Tuning a minibinder against a Pseudomonas DUF3304 protein

The starting design is a 94-residue minibinder that lays its third helix across a DUF3304 domain-containing protein from Pseudomonas and pairs its first strand with a target strand. All structures and effects described here come from computation, not from experiment.

Target sequence: MAADARRKRTWRRRRIALAVLALLLSYATPKIVDLFRTPGAMLTSSNYTDRPILSFWINDFWGGNLAAMSGGGTMCCRRIEGKTVRVSWILSRTGEQLRQGMKKENHELILPLPRRTRSDEFLHVRFLPGNIVELKWSPDLVSPFAPAP

Starting binder: MRYRAVRRADLDDAQRRAYDEYARLLAEHGLSPERLAEAARTGEPPPVDLTQRDATAILKAAARMWRAGIPISQMELRFTDRQSGGIRFLRVRD

Predicted structure:
């Protein structure tokens, strides 16, 4: 009888301790996860094609528009995460290209997301002729790419 | 609906610290968050040339504001990457 009552009291204390631990973990877990989440990213771009880019996206992160043979703006801010990203873009036309009958083109690629270090705050997106897209991280607006071919 | 500048009075302490650093960096170039918000409302960007280094610092300060929870959804900053380093204007979107 005394051994059984002590065992029931110990079991109840164990359940209370687990409940308290669960409450502490539920409070602390989101704070700890935030400490290890990747920082937000900025998205910057350049267009080395002879066609304007009306819009482009990295996943759902809108990157703006780019004139032919021009740098784009820089967009802030979203997290860009994962092993791959979807790059979507719309090729438009100059006035001359429109007169020649060229049409808008929608393009999409799934590309590996480059490895990001803690100092990398900018994802650079470079559009090259032939629907080639390059991605690199860098800590600033200085292009990390080798000169275009 | 009209664009509205982020009001410092509406920010918590962490947000105010991030906002004040952003405002300080802009002030080095004769700008302010209020002036940029007015330019976004009117559509007339203030004429400012920034080096690539200064534009980077301003963008990083904007990212810290976003991380602190200040309600900016996107910020567009235009510059020429053909080695001029110039930035013409920043338009902030909510």
């Amino acid at each position: 009888m005394a051994a059984d009552a002590r065992r029931k009291r110990t079991w109840r204390r164990r359940r209370i301790a687990l409940a308290v631990l669960a409450l502490l973990l539920s409070y602390a877990t989101p704070k700890i996860v935030d400490l290890f989440r990747t920082p937000g990213a900025m998205l910057t771009s350049s267009n080395y094609t002879d066609r304007p880019i009306l819009s482009f996206w990295i996943n759902d992160f809108w990157g703006g528009n780019l004139a032919a043979m021009s740098g784009g703006g820089t967009m802030c801010c979203r997290r860009i995460e994962g092993k791959t990203v979807r790059v979507s873009w719309i090729l438009s036309r100059t006035g001359e290209q429109l007169r020649q009958g060229m049409k808008k083109e929608n393009h999409e690629l799934i590309l590996p997301l480059p490895r990001r270090t803690r100092s990398d705050e900018f994802l650079h997106v470079r559009f090259l002729p032939g629907n080639i897209v390059e991605l690199k991280w860098s800590p600033d607006l200085v292009s990390p790419f080798a000169p275009a071919p | 609906m009209r664009y509205r500048a982020v009001r410092r009075a509406d920010l918590d302490d962490a947000q105010r610290r991030a906002y004040d650093e952003y405002a300080r960096l802009l002030a080095e170039h004769g700008l302010s968050p209020e002036r940029l918000a007015e330019a976004a409302r009117t559509g007339e960007p203030p004429p400012v040339d920034l080096t690539q280094r200064d534009a980077t610092a301003i963008l990083k300060a904007a990212a810290r504001m976003w991380r602190a929870g200040i309600p900016i959804s996107q910020m567009e900053l235009r510059f020429t990457d053909r080695q001029s380093g110039g930035i013409r204007f920043l338009r902030v979107r909510d």

Target residues are always labelled as such, and all others belong to the binder. Along helix 3, Q52 rests on target L141 and V142, T56 on target F122 and D140, and L59 in a largely hydrophobic patch. K60 forms a salt bridge with target E121, and W66 covers target G40 and C77 through R79. In strand 1, M75 and L77 make backbone hydrogen bonds with target C76 and T74. Each variant is built on and compared with the best design so far, called the reference.

The first variant is R67F/R78M/F79N. R67 in helix 3 grazes target P39, R78 in strand 1 grazes target G73, and loop residue F79 lies against target L141. Predicted affinity is lower. No reliable pose emerges, so the contacts cannot say which substitution is responsible.

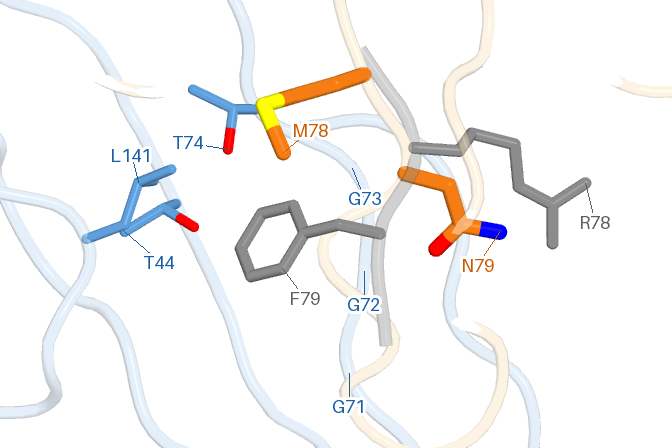
R78M and F79N near target G73, T74 and L141, with old side chains gray, new ones orange and target residues blue. Throughout, dashed lines are the polar contacts of just the one model drawn; the discussion ignores those that don't recur across predictions.

Q52Y/K60G/Q74R changes three polar interface residues. Q52 touches target L141 and V142, K60 pairs with target E121, and loop residue Q74 hydrogen-bonds to the backbone of target W62. The variant is predicted to bind worse. Its placement is uncertain, but glycine cannot form the salt bridge, which is one plausible cost.

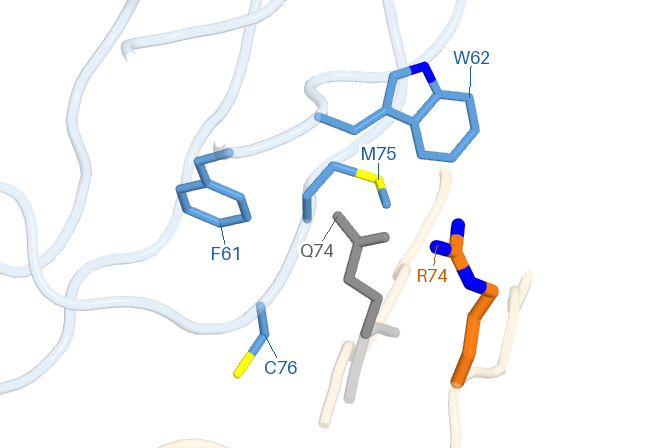
Q74R laid onto the earlier pose, beside target F61, W62 and M75.

In S73Y/F79N, the old loop serine brushes target C76 and C77, and the phenylalanine leans on target L141. This pair comes out ahead in the prediction and becomes the reference. Y73 only skims target C76 and R78, while N79 has no lasting contact. That leaves the gain unexplained, although the ring at 79 appears dispensable here.

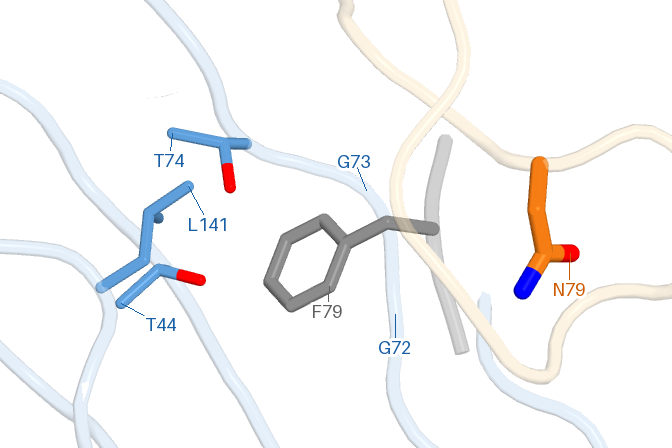
F79N with target T44, T74 and L141.

L59Y/W66F/R82F alters the leucine lying among target M42, T74, F122 and L141, the tryptophan that hydrogen-bonds to the backbone of target C77, and a loop arginine just reaching target A67 and S70. The combination is expected to reduce affinity sharply, and it yields no dependable pose. Tyrosine may be too bulky for the leucine's site, and phenylalanine lacks the indole NH that lets tryptophan donate a hydrogen bond.

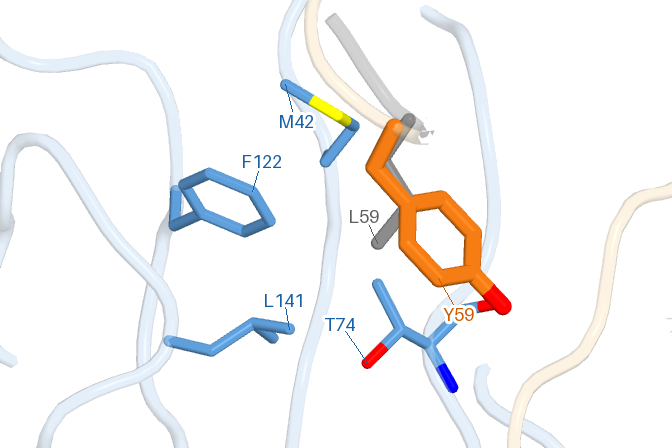
L59Y among target M42, T74, F122 and L141.

Next comes Y22F/P46V/R78Y. Y22 and P46 make no steady contact, while R78 in the current reference hydrogen-bonds to target N65 and rests on target G73. Predicted affinity is higher, and all three substitutions are kept. Y78 gives up the hydrogen bonds and only grazes target G73, but Y73 now packs against target R78. That packing may contribute, as might changes within the binder from F22 and V46, which stay off the interface.

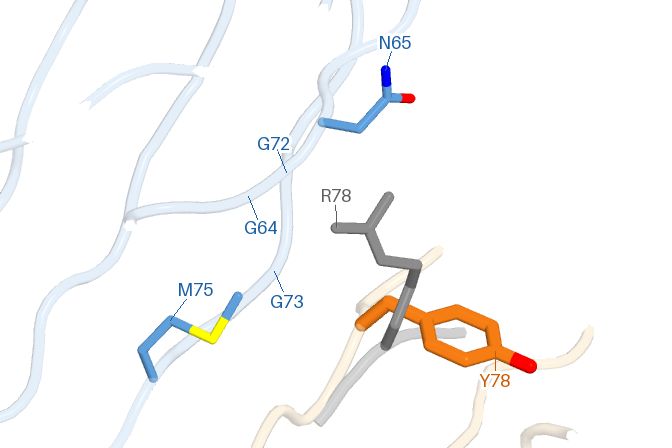
R78Y near target N65, G73 and M75.

D81S/G85A changes two loop residues that have no stable contact with the target. The variant falls far behind in the prediction. Neither new residue engages the target, yet Y73 loses its packing on target R78 and Q74 its packing on target W62, which L90 now touches. The effect is probably indirect, since aspartate and glycine often support turns and replacing them could reshape the loop.

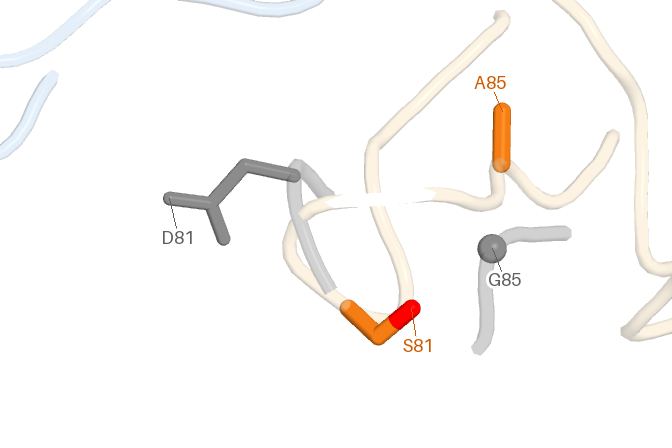
D81S and G85A, with the old binder laid onto the new pose and no target residue close enough to draw.

G30R/I72F also involves loops, with G30 off the interface and I72 lightly touching target C76 and C77. It is predicted to improve binding and is carried forward. F72 now packs against target C76, R30 finds no steady partner, and Q74 stops packing on target W62. The larger ring plausibly covers surface that isoleucine could hardly reach, though the substitutions are not tested separately.

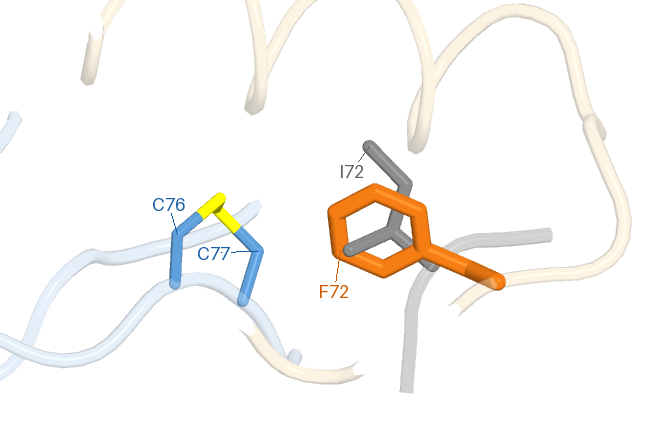
I72F beside target C76 and C77.

L59R/K60R acts on helix 3, where L59 occupies its hydrophobic patch and K60 contacts target E121, F122 and the backbone of target P139. Predicted affinity is much lower, and the binder cannot be placed with confidence. Arginine preserves the charge at 60, so burying a new charge at 59 is the likelier problem.

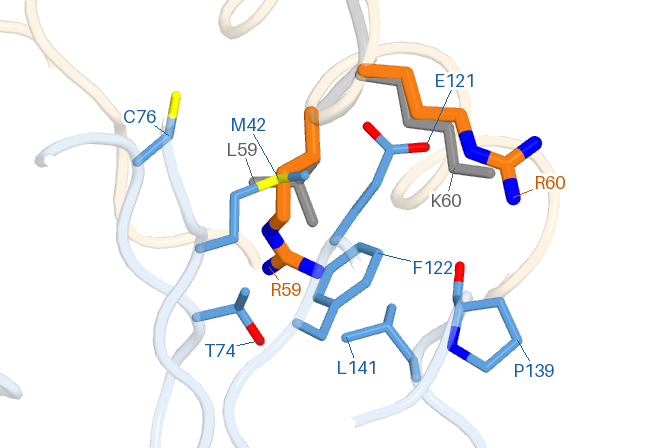
L59R and K60R laid onto the earlier pose, with target M42, E121, F122 and L141.

With Q52Y/L77S, the residues replaced are a glutamine resting on target L141 and a leucine whose backbone pairs with target T74. The variant is predicted to bind far worse. The binder shifts, Y52 meets target V142, and S77 keeps the backbone bond. However, M75 loses its bond to target C76, and W66 comes off target R78. Either a bulky ring on the helix or a less well supported strand could cause that shift.

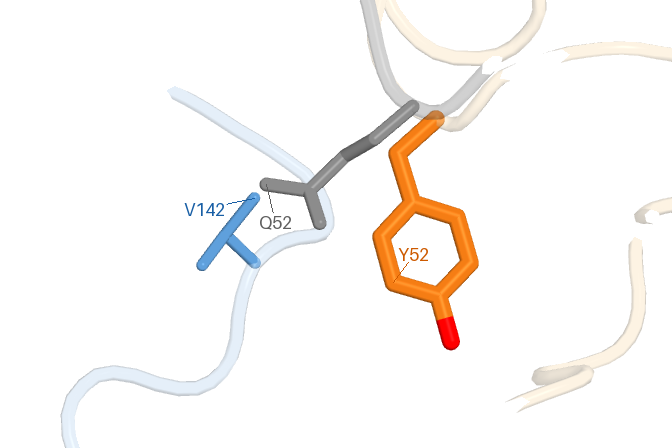
Q52Y near target V142, with the old binder laid onto the new pose.

Y78P/R88I replaces two strand residues with marginal contacts, Y78 to target G73 and R88 to target W62. It is predicted to impair binding severely. P78 brushes target G72, I88 has no lasting contact, and Q74 loses its hydrogen bond to target W62, although Q52 gains packing on target V142. Proline has no backbone NH and fits strands poorly, so it may distort the segment that pairs with the target.

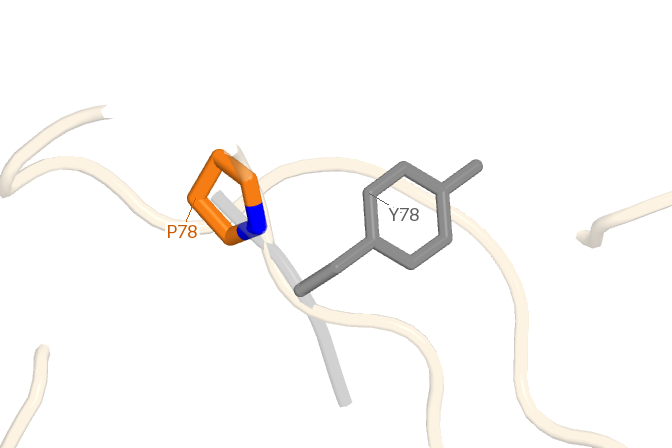
Y78P, with the old binder laid onto the new pose and no target residue within drawing range.

A5P/V92D/R93D changes loop residues near the two ends of the binder, none in steady contact with the target. The set is expected to enhance affinity and joins the reference. The new residues also stay off the interface, so contacts do not explain the result. Added negative charge might suit this arginine-rich target, but that is only a guess.

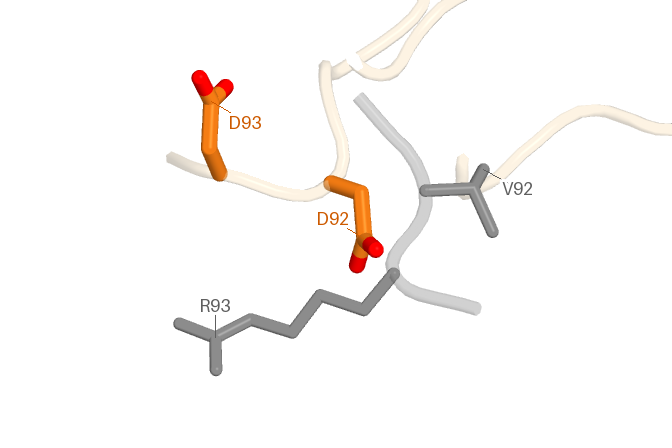
V92D and R93D, with no target residue near enough to show.

In F72S/Q74F, the old F72 sits on target C76, while Q74 lies against target F61 and M75 and hydrogen-bonds to the backbone of target W62. The variant comes out behind in the prediction. S72 makes no stable contact, and F74 takes over the packing on target C76. Y73 leaves target R78, and R67 loses a hydrogen bond to the backbone of target D34. Moving the ring along the loop apparently does not make up for the original pair.

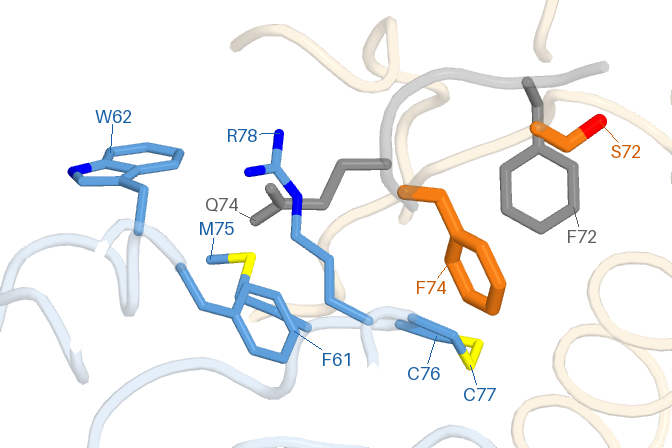
F72S and Q74F with target F61, W62, M75 and C76.

R30P/Q74P replaces the same glutamine, along with an arginine that lies off the interface. Predicted affinity is far lower. P74 only skims target C76 through R78, and P30 has no steady partner. F72 comes off target C76 and Q52 off target L141, while L90 picks up target M75. Proline cannot reproduce the glutamine's side-chain hydrogen bonding and may also bend the approach to strand 1.

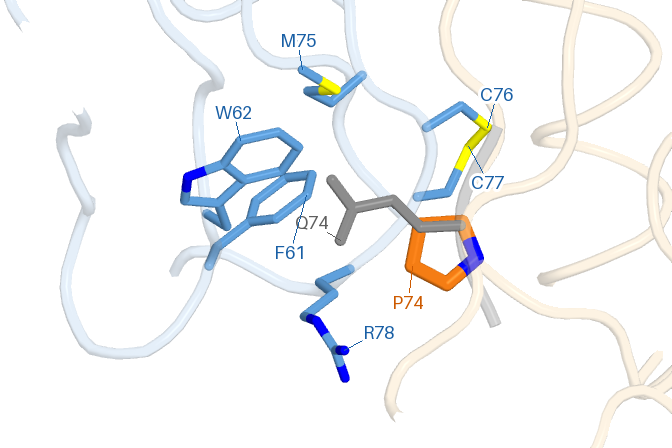
Q74P near target W62, C76, C77 and R78.

Q74I/E76I exchanges Q74 and the strand residue E76, both of which touch target M75. This variant is predicted to bind much worse. I74 now makes a backbone bond with target C76, and I76 with target T74, the partners that M75 and L77 have in the reference. Binder M75 instead packs on target W62 and M75, and F72 and Y73 lose their packing. The strand seems to slip by one residue, perhaps because strand-favoring isoleucines encourage another pairing.

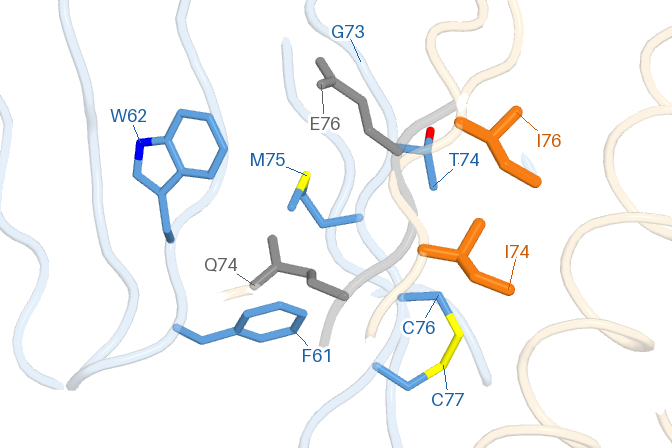
Q74I and E76I with target W62, T74, M75 and C76.

H29L/L59A/W66S combines a helix 1 position outside the interface with L59, on target M42, T74, F122 and L141, and W66, on target G40 and C77 through R79. It is expected to reduce affinity greatly. No trustworthy pose is found, but alanine and serine are presumably too small to cover those surfaces.

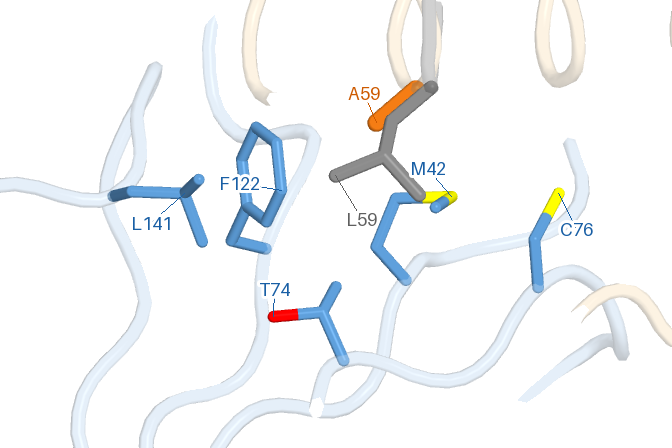
L59A among target M42, T74, F122 and L141.

The best design overall carries A5P/Y22F/G30R/P46V/I72F/S73Y/R78Y/F79N/V92D/R93D. It is predicted to bind far better than the start, with a confidently modelled interface.

Final binder: MRYRPVRRADLDDAQRRAYDEFARLLAEHRLSPERLAEAARTGEPVPVDLTQRDATAILKAAARMWRAGIPFYQMELYNTDRQSGGIRFLRDDD

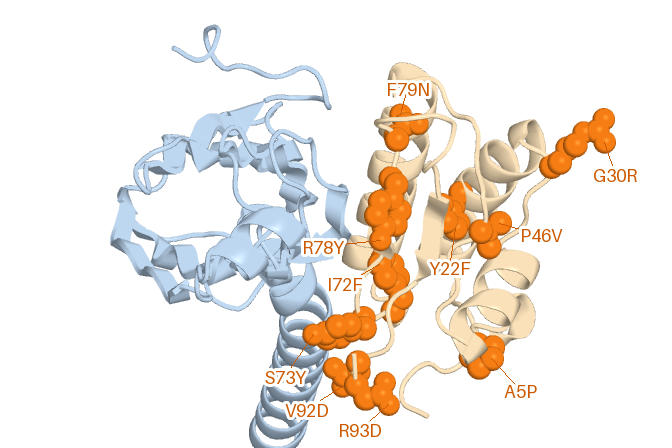
The final complex, with the target pale blue, the binder pale orange and side chains that differ from the start as orange spheres.

The predictions favor keeping the original face of helix 3. That means a medium-sized aliphatic residue at 59 for target M42, F122 and L141, tryptophan at 66 for broad packing and a hydrogen bond, lysine at 60 for target E121, and glutamine at 52 for target L141. In the final model, T56 and A63 add packing, and R67 forms a salt bridge with target D34. Because substitutions always come in groups, these individual preferences are inferences.

Beside the helix, the predictions favor M75 and L77 paired in register with target C76 and T74, glutamine at 74 reaching the backbone of target W62, and aromatic rings at 72 and 73 against target C76 and R78. They disfavor variants that enlarge, shrink or charge position 59, trim W66, replace Q74, put proline in or just before strand 1, or alter the loop at D81 and G85, even though those two residues make no steady contact with the target.